Q: One aspartate gives this target its character: it lies where the first strand runs out into a loop, with greasy side chains on one side and a lysine-bearing helix nearby. What does a binder need to sit well around it?

A: The target is a sugar phosphatase of the HAD superfamily from Erysipelotrichaceae, a family in which an aspartate at this point typically carries out the catalysis. The binder is a small protein of 63 residues. Everything said here about structure and binding is computed, not measured in a laboratory.

Target sequence: MKTVVLDLDGTMYRGSQIIQSAKEFIDYCLENKIPFIFLTNNAMRTRAQNVKHMLDMGYSGISSEQFFNSAMAACAYAKKQYSIKRAVYLGKDGLKEAMELSSIEYDPKHPQAVFVGLNKEATYQEYSQYLAYLLKGAKLIGTNKDRILASPKGFEISLN

Starting binder: MKLSAYELDVEPAEDGKRVSVKDLNSGEIMEFFISDDGEVFLLYNPDFKDLDLIVGLVKFLMN

Co-folded model of the target and the binder:
């Protein structure tokens, strides 16, 4: 199975400004029935938000199932490897959606894991709350691509 | 302007998937194997740009 994989920011657009050569490439793929998907570290937007953002700029033939991010991979890993069913997160709507896609419930009372997105500005109070979860045994799971291949537990962040 | 674009080719293999990745701008190629148990074996070019993100994508799609 072959597919084209495309980044978003700086490849398809800058902010809200379409990149014309990317538009031409997408149109070529659509005309020639070449499958393509989008892959990004940026889990700020949901799939629906990404579709709307690109359609508003003038893209066409874009659907929500074409969008993937590292948070989706991290959540699927946590679910399969550690049976994580309840967690909290530090991040935006896309990280929340990634949890939902893996059937991981947001539970601030008894989380099994803390998911951390790199693009979230966090207060001292937020960091302190999440440290308390970790001290009670919750796993810390980064949603970025770091260390996937260097370790069997590539999404886990070591505190030591 | 340079597109960040890859061609991803996932082929079934005994006890896992063989994955080939081509950077469409540079022509640089990377290959890895993901076992059915989720272990990753780097077959070619372990310093490939965005390697970890692409591996994570394939793991998500397979599981």
């Amino acid at each position: 199975m072959k597919t084209v994989v495309l980044d978003l920011d700086g490849t398809m657009y800058r902010g809200s400004q379409i990149i014309q050569s990317a538009k031409e490439f997408i149109d070529y793929c659509l005309e020639n029935k070449i499958p393509f998907i989008f892959l990004t570290n940026n889990a700020m937007r949901t799939r629906a938000q990404n579709v709307k953002h690109m359609l508003d700029m003038g893209y066409s033939g874009i659907s929500s199932e074409q969008f993937f991010n590292s948070a989706m991979a991290a959540c699927a890993y946590a679910k399969k490897q550690y049976s994580i069913k309840r967690a909290v997160y530090l991040g935006k709507d896309g990280l929340k959606e990634a949890m939902e896609l893996s059937s991981i419930e947001y539970d601030p009372k008894h989380p099994q894991a803390v998911f951390v997105g790199l693009n979230k500005e966090a207060t001292y109070q937020e960091y302190s709350q999440y440290l308390a979860y970790l001290l009670k045994g919750a796993k810390l799971i980064g949603t970025n691509k770091d260390r996937i291949l260097a370790s069997p537990k590539g999404f886990e962040i070591s505190l030591n | 302007m340079k597109l960040s674009a890859y061609e991803l080719d996932v082929e079934p293999a005994e006890d896992g998937k063989r994955v080939s990745v081509k950077d469409l701008n540079s022509g640089e190629i990377m290959e890895f194997f993901i076992s059915d148990d989720g272990e990753v074996f780097l077959l070619y070019n372990p310093d490939f740009k965005d390697l970890d993100l692409i591996v994570g994508l394939v793991k998500f799609l397979m599981n």

The aspartate is the target's D7. In the starting design, the binder's first strand runs beside the target's first strand, where Y6, L8 and V10 make backbone-to-backbone hydrogen bonds with V5, T3 and M1. The binder's only helix lays L57 and F60 over a hydrophobic patch that includes the target's I37, L39, F68 and M72. Each design below carries two mutations and is compared with the reference, the best design so far. A design that outperforms becomes the new reference; otherwise the reference stays.

## Design 1: positions 54 and 55

Q: Two neighbours on the binder's helix change together: I to Y at position 54 and V to W at position 55. I54 only grazes the target's L39, while V55 rests against L149. Is there room for two large aromatic rings?

A: The pair underperforms in silico, and the reference stays. No dependable placement emerges, so no new contacts can be read. The likely reason is size: both new side chains are much bulkier than those they replace.

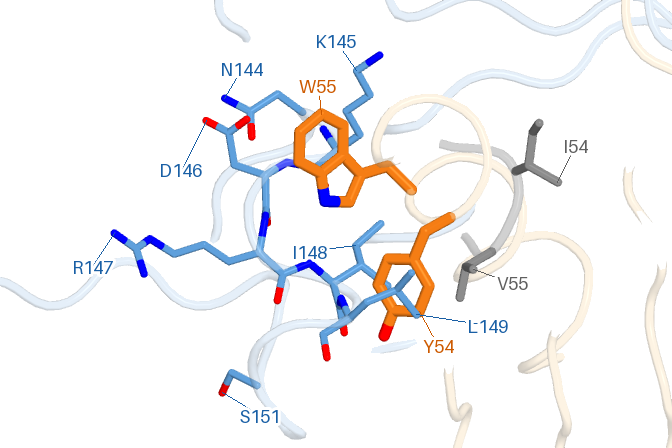
With the old side chains in gray, the new ones in orange and the target in blue, I54Y and V55W are laid onto the earlier pose near the target's R147, I148 and L149. Each close-up shows one of several predicted models, with close polar atoms joined by dashes; the discussion ignores those that don't recur across predictions.

## Design 2: positions 7 and 57

Q: On the binder's first strand, E becomes D at position 7; on its helix, L becomes E at position 57. E7 lies lightly against the target's K2 and T3. L57 is buried among V5, I37, L39 and F68. What happens when a charge enters that greasy pocket?

A: In silico, this design underperforms by a wide margin, so the reference is unchanged. The prediction gives no trustworthy arrangement. A negative charge among hydrophobic side chains probably costs a good deal, though the E7 mutation may contribute too.

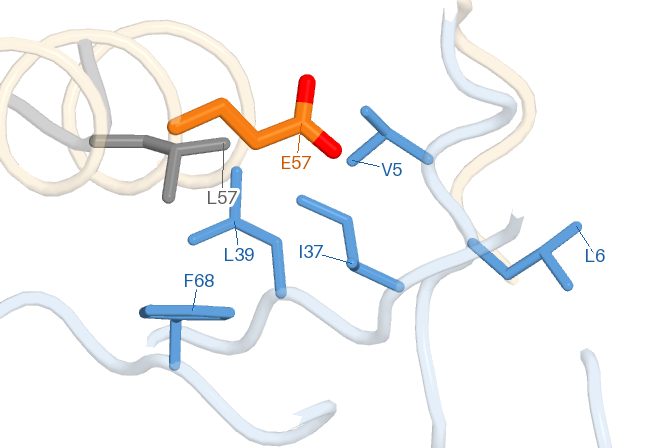
L57E is laid onto the earlier pose, facing the target's V5, I37, L39 and F68.

## Design 3: positions 3 and 57

Q: Now the replacements stay hydrophobic: L to I at position 3, in the binder's opening loop, and L to M at position 57. L3 nestles against the target's T11, A22 and F25, and L57 fills the same pocket as before. Is any greasy side chain good enough?

A: Apparently not here: the design underperforms in silico, and neither mutation is kept. Its interface is not resolved with confidence. Both swaps preserve hydrophobicity, so a poorer fit of shape is a plausible cause, but the two positions cannot be separated.

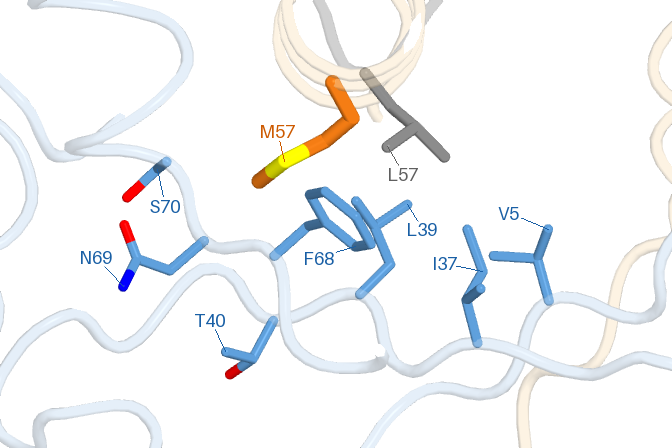
L57M is shown beside the target's V5, I37, L39 and F68.

## Design 4: positions 7 and 40

Q: The first strand is tested again with E to P at position 7, alongside V to L at position 40 on the binder's fourth strand. E7 brushes the target's K2 and T3; V40 leans on L149. Can a proline sit in the middle of a pairing strand?

A: The reference holds, because this design underperforms heavily in silico. No reliable pose is found. Proline has no backbone NH to offer and fits poorly within strands, which probably disturbs the pairing; the effect of V40L stays unknown.

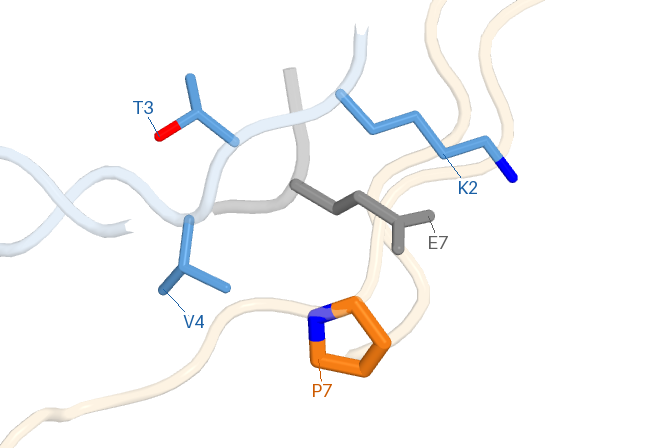
E7P is laid onto the earlier pose, next to the target's K2, T3 and V4.

## Design 5: positions 3 and 57

Q: Both hydrophobic anchors now turn polar: L to S at position 3 and L to K at position 57. The first gives up a side chain that touches the target's T11, A22 and F25, and the second puts a positive charge where V5, I37, L39 and F68 gather. Does a plus sign fare better than a minus sign?

A: It underperforms in silico, and by a large margin; the reference remains. The modelled complex is too uncertain to read. Polar replacements at two greasy contacts are the likely trouble, with no way to divide the blame.

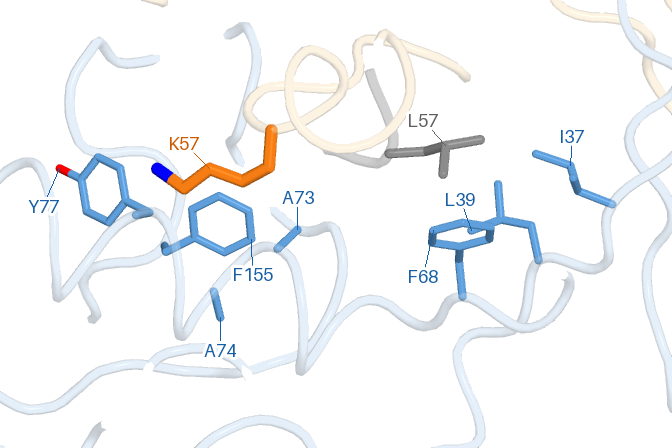
L57K is laid onto the earlier pose, with the target's I37, L39, F68 and Y77 nearby.

## Design 6: positions 7 and 9

Q: Two acids on the binder's first strand are replaced: E to R at position 7 and D to Y at position 9. E7 sits lightly by the target's K2 and T3, and D9 lies against K2. What does the target's lysine make of this?

A: Far from helping, the pair strongly underperforms in silico, and the reference carries on. Its placement cannot be trusted. Removing two negative charges near K2, and adding a positive one, probably makes the surroundings less favorable.

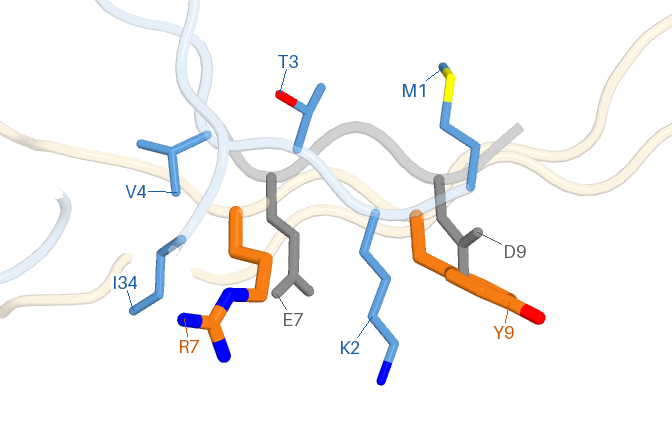
E7R and D9Y are shown by the target's M1, K2 and T3.

## Design 7: positions 46 and 61

Q: P becomes V at position 46, in a binder loop with no steady contact to the target, and L becomes R at position 61, late in the helix. L61 rests on the target's F68. Is losing a hydrophobic contact a price worth paying?

A: This design outperforms in silico and becomes the new reference, carrying V46 and R61. R61 only skims T3 and I37, and V46 still touches nothing steadily. Elsewhere, S4 gains a hydrogen bond to D7, A5 settles on L6, and the D9 side chain bonds to the backbone of M1. L8 loses its packing on T3, and L57 its packing on V5 and L39. The contacts do not show which mutation brings the gain.

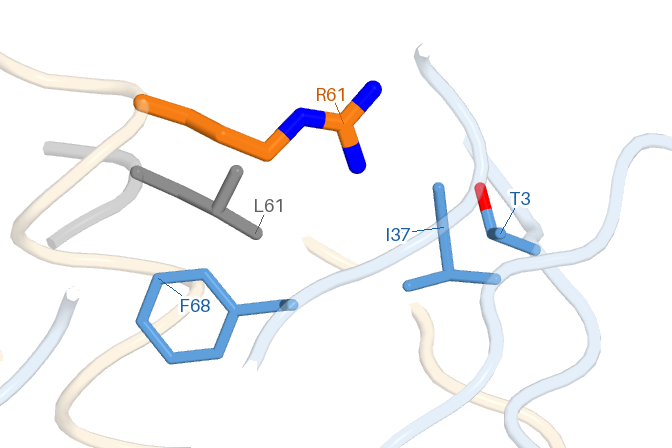
L61R is shown near the target's T3, I37 and F68.

## Design 8: positions 24 and 60

Q: Here L turns to K at position 24, in a loop, and F to Y at position 60, on the helix. The binder's L24 lightly meets the target's V4 and F25, while F60 is packed among F68, M72 and A76. How much can one added hydroxyl matter?

A: The design underperforms by a wide margin in silico, leaving the reference in place. No firm pose is predicted. Both mutations bring polarity to hydrophobic surroundings, a probable cost, but their shares cannot be told apart.

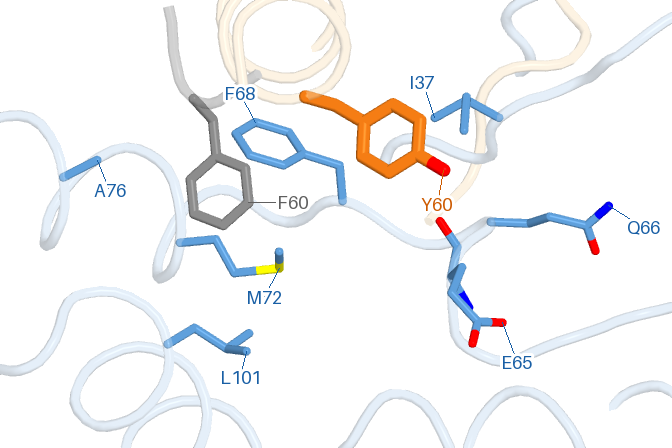
F60Y is laid onto the earlier pose, facing the target's F68, M72, A76 and L101.

## Design 9: positions 49 and 52

Q: What do two charged residues near the start of the helix contribute? K goes to L at position 49, ending a salt bridge with the target's D7. D goes to T at position 52, where the old side chain hydrogen-bonds to the backbone of I148 and packs on R147 and I148.

A: Their joint replacement underperforms badly in silico, and the reference stands. The new interface cannot be placed with confidence. Losing the positive partner of D7 is a likely part of the cost, since leucine cannot form a salt bridge.

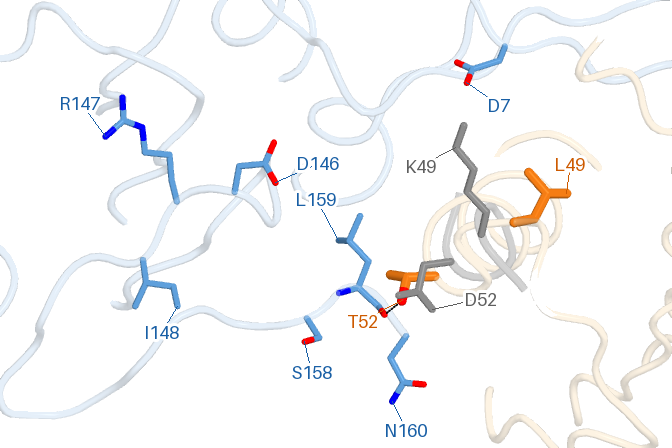
K49L and D52T are shown with the target's D7, R147 and I148.

## Design 10: positions 37 and 53

Q: D becomes E at position 37, a loop site without steady contact, and L becomes Y at position 53. The binder's L53 fits against the target's L39, T40, N41 and S70. Would a tyrosine find partners in this mixed setting?

A: Not in the prediction: the design underperforms in silico by a large margin and is set aside. Its pose is unreliable. Tyrosine's extra bulk may not fit where leucine did, though D37E is not excluded as a contributor.

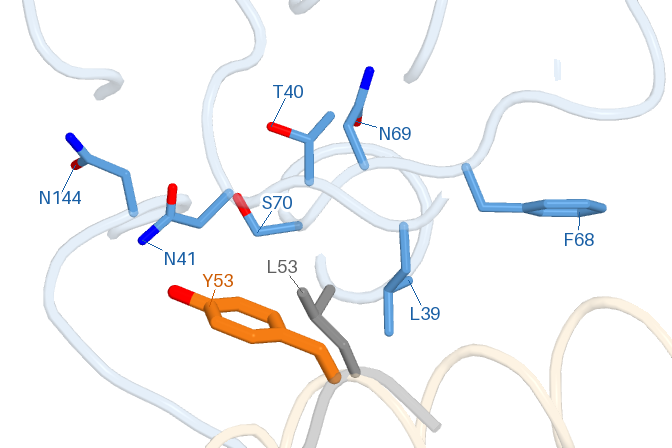
L53Y is shown among the target's L39, T40, N41 and S70.

## Design 11: positions 55 and 61

Q: V shrinks to A at position 55, and R gives way to K at position 61. In the current reference, V55 has no steady target contact and R61 barely reaches the target's T3 and I37. Can such quiet positions matter?

A: The computed answer is a marked one: the design underperforms far below the reference, which is retained in silico. No settled pose appears. The old contacts are too slight to explain so large a drop.

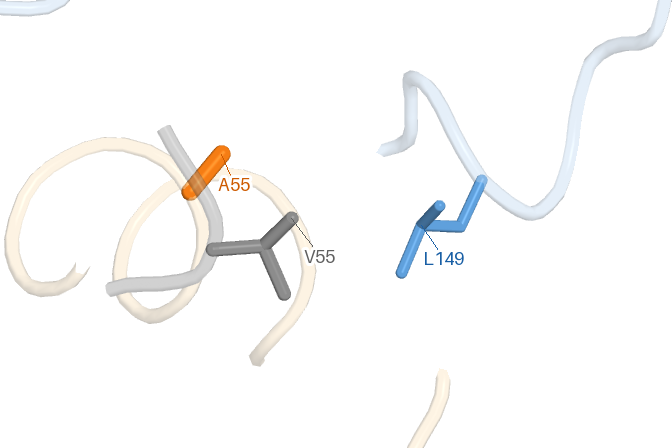
V55A is laid onto the earlier pose, near the target's L149.

## Design 12: positions 4 and 51

Q: S is replaced by V at position 4, and L by E at position 51. S4 is busy: it pairs backbone to backbone with the target's D7, also hydrogen-bonds and packs on D7, and its backbone bonds to T11. L51 makes no steady contact. Does the serine's hydroxyl count?

A: With both mutations in place, the design underperforms sharply in silico, so the reference keeps S4 and L51. The new contacts are unresolved. Valine has no hydroxyl for a hydrogen bond, which may be part of the loss, but the added charge at position 51 is a rival explanation.

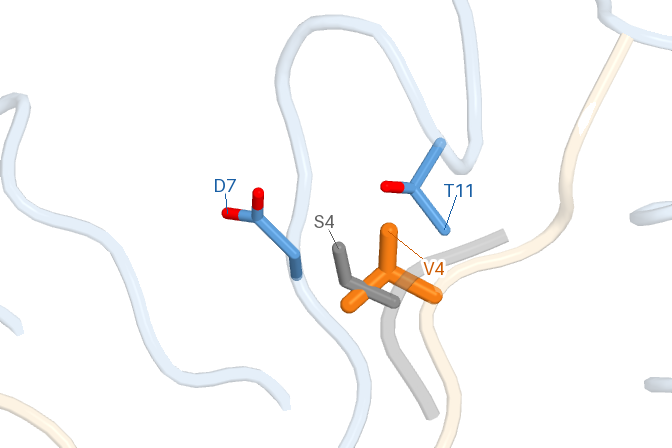
S4V is shown beside the target's D7 and T11.

## Design 13: positions 5 and 57

Q: L to K at position 57 returns in the new reference, this time with A to M at position 5. The binder's A5 touches the target's L6, and L57 packs on I37 and F68. Is lysine more welcome in this setting?

A: No such welcome is predicted; the design underperforms in silico by a wide margin, and the reference does not move. The complex lacks a credible pose. A charge facing I37 and F68 is again the plausible problem, though A5M is not cleared.

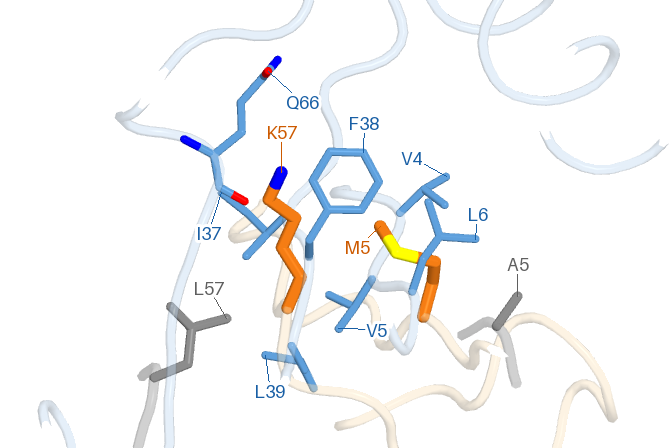
A5M and L57K are laid onto the earlier pose, around the target's V5, L6, I37 and L39.

## Design 14: positions 8 and 50

Q: One mutation removes a charge that looks awkward: D to L at position 50, where the binder's acid lies close to the target's D7. The other is L to N at position 8, whose side chain packs on V5 and whose backbone pairs with T3. Does relieving the repulsion win out?

A: The combination falls far short and underperforms in silico, so the reference survives. No usable placement results. Polar asparagine is probably a poor match for V5, and any benefit at position 50 stays hidden.

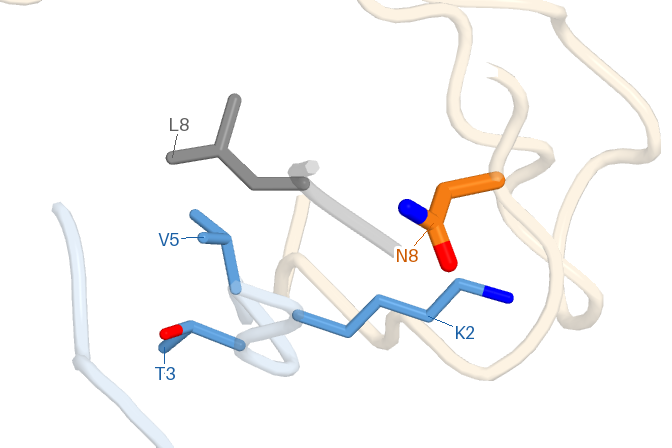
L8N is laid onto the earlier pose, near the target's K2, T3 and V5.

## Design 15: positions 3 and 57

Q: L shrinks to A at position 3 and changes to the branched I at position 57. In the reference, L3 rests on the target's T11 and L57 on I37 and F68. Is a near relative of leucine enough?

A: In silico the pair underperforms by a large margin, and both leucines stay. The prediction does not commit to a pose. Alanine offers less surface and isoleucine a different shape, so weaker packing is a fair inference.

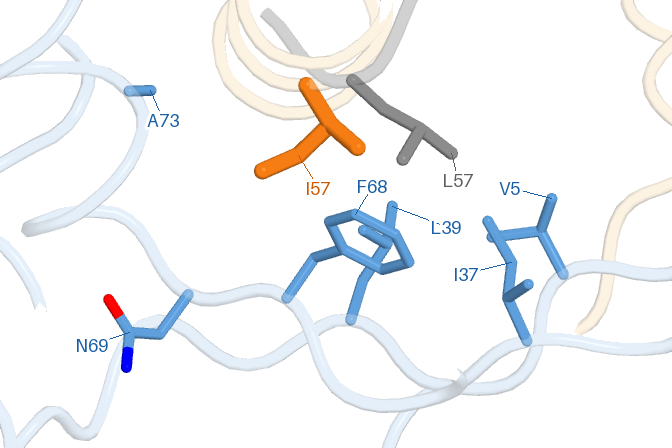
L57I is shown with the target's V5, I37, L39 and F68.

## Design 16: positions 3 and 5

Q: Position 3 now goes the other way, from L to the larger F, while A becomes R at position 5. The old residues pack on the target's T11 and L6 respectively. Can a ring reach further than leucine?

A: It does reach further, yet the design underperforms in silico and the reference is kept. F3 covers T11, S21, A22 and F25, and R5 pairs with V5 through its backbone. The pose shifts: F60 picks up Y77 and K80, and Y6 packs on V5, while S4 loses its contacts with D7. These gains and losses do not settle which mutation is responsible.

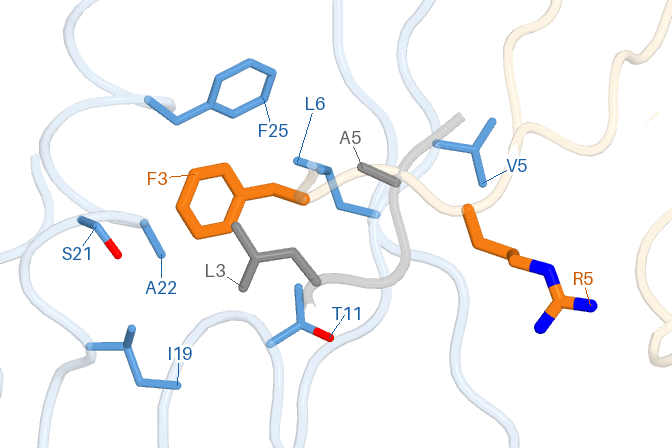
L3F and A5R are shown near the target's L6, T11, A22 and F25.

## Design 17: positions 54 and 55

Q: The helix neighbours return with modest replacements: I to A at position 54 and V to I at position 55. I54 lightly touches the target's V5 and L39; V55 has no steady contact. Are smaller steps safer here?

A: The design still underperforms in silico, by a wide margin, and the reference persists. Its binding mode is left undefined. Alanine gives up hydrophobic surface, but the light contacts at I54 hardly account for the size of the drop.

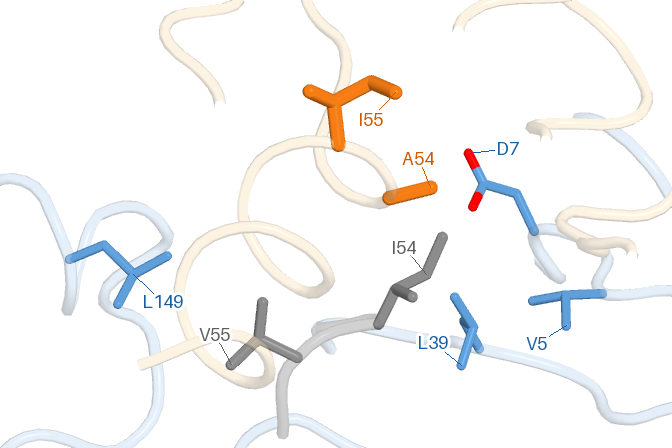
I54A and V55I are laid onto the earlier pose, near the target's V5, L39 and L149.

## Design 18: positions 3 and 50

Q: L to F at position 3 comes back, now paired with D to H at position 50. L3 touches the target's T11, and D50 holds a negative charge close to D7. What changes when the partner mutation is different?

A: This pair outperforms in silico, and F3 and H50 join the reference. F3 packs on L6, T11, S21, A22 and F25; H50 hydrogen-bonds to D7 and packs on it. The pose shifts, bringing M1 onto F25, L8 onto T3 and L53 onto N69, while S4 loses its bonds and packing with D7. Replacing a like charge with a hydrogen-bonding partner likely helps, alongside the wider aromatic contact.

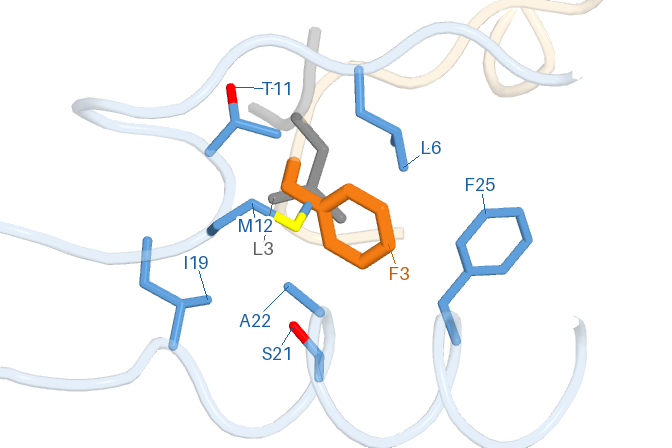
L3F is shown among the target's L6, T11, S21, A22 and F25.

## Design 19: positions 4 and 59

Q: S becomes T at position 4, and K becomes M at position 59. In the shifted pose, S4 only skirts the target's L6 and T11, and K59 has no steady contact. Can either position be put to work?

A: Both make contacts, and the design outperforms in silico, becoming the reference. T4 pairs backbone to backbone with D7 and packs on it; M59 packs on Y77, K80 and Q81. The pose shifts again: the D9 side chain bonds to the backbone of M1, and the backbones of D36 and G38 bond to K80 and Q81. L8 loses T3 packing, and L53 loses T40 and F68. An uncharged, flexible side chain probably suits the lysine-bearing helix better than another lysine, but the share due to T4 is unknown.

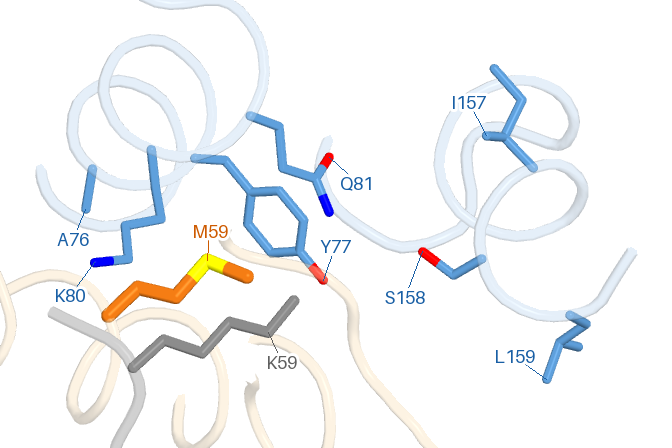
K59M is shown beside the target's Y77, K80 and Q81.

## The design that stands at the end

Q: Which design is best overall, and what does this target want?

A: The last one is, with L3F, S4T, P46V, D50H, K59M and L61R. It outperforms the starting design by a large margin in silico, and its modelled interface is confident.

Final binder: MKFTAYELDVEPAEDGKRVSVKDLNSGEIMEFFISDDGEVFLLYNVDFKHLDLIVGLVMFRMN

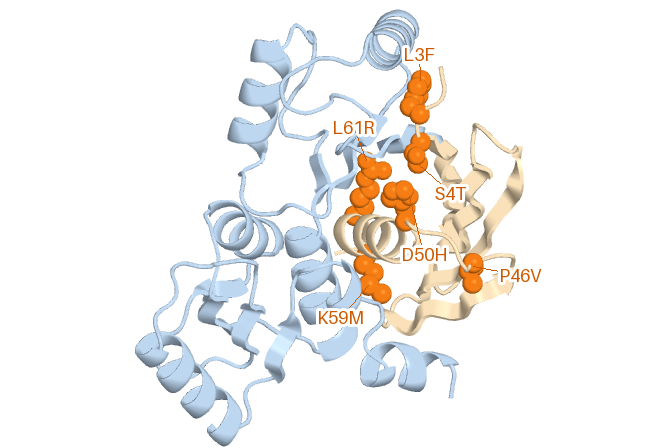
The whole final complex shows the target in pale blue and the binder in pale orange, with the side chains that differ from the start as orange spheres.

Around D7, the predictions favor a lysine at position 49 for a salt bridge and a histidine at 50 in place of an acid. Threonine at 4 adds backbone pairing and packing, while valine there fares poorly in its one pairing. Along the first strand, the backbone bonds of Y6, L8 and V10 form the frame. E7 and D9 suit the target's K2, and the proline and arginine tried at 7 belong to designs that fall well short.

For the hydrophobic sites, the predictions favor leucine at 57 and phenylalanine at 60. Charged residues at 57 look especially unwise, and even methionine and isoleucine come with losses, always beside a second mutation. Phenylalanine at 3 spreads over T11, A22 and F25, but it succeeds only with H50 and not with R5, so its partner matters. Near Y77 and K80, methionine at 59 is favored over lysine.

Positions 54 and 55 reject every pair tried, large or small, for reasons the contacts leave partly open. Arginine at 61 is carried in the best design with little contact to justify it. Since all mutations arrive in pairs, each of these preferences is a lead to test singly, not a settled rule.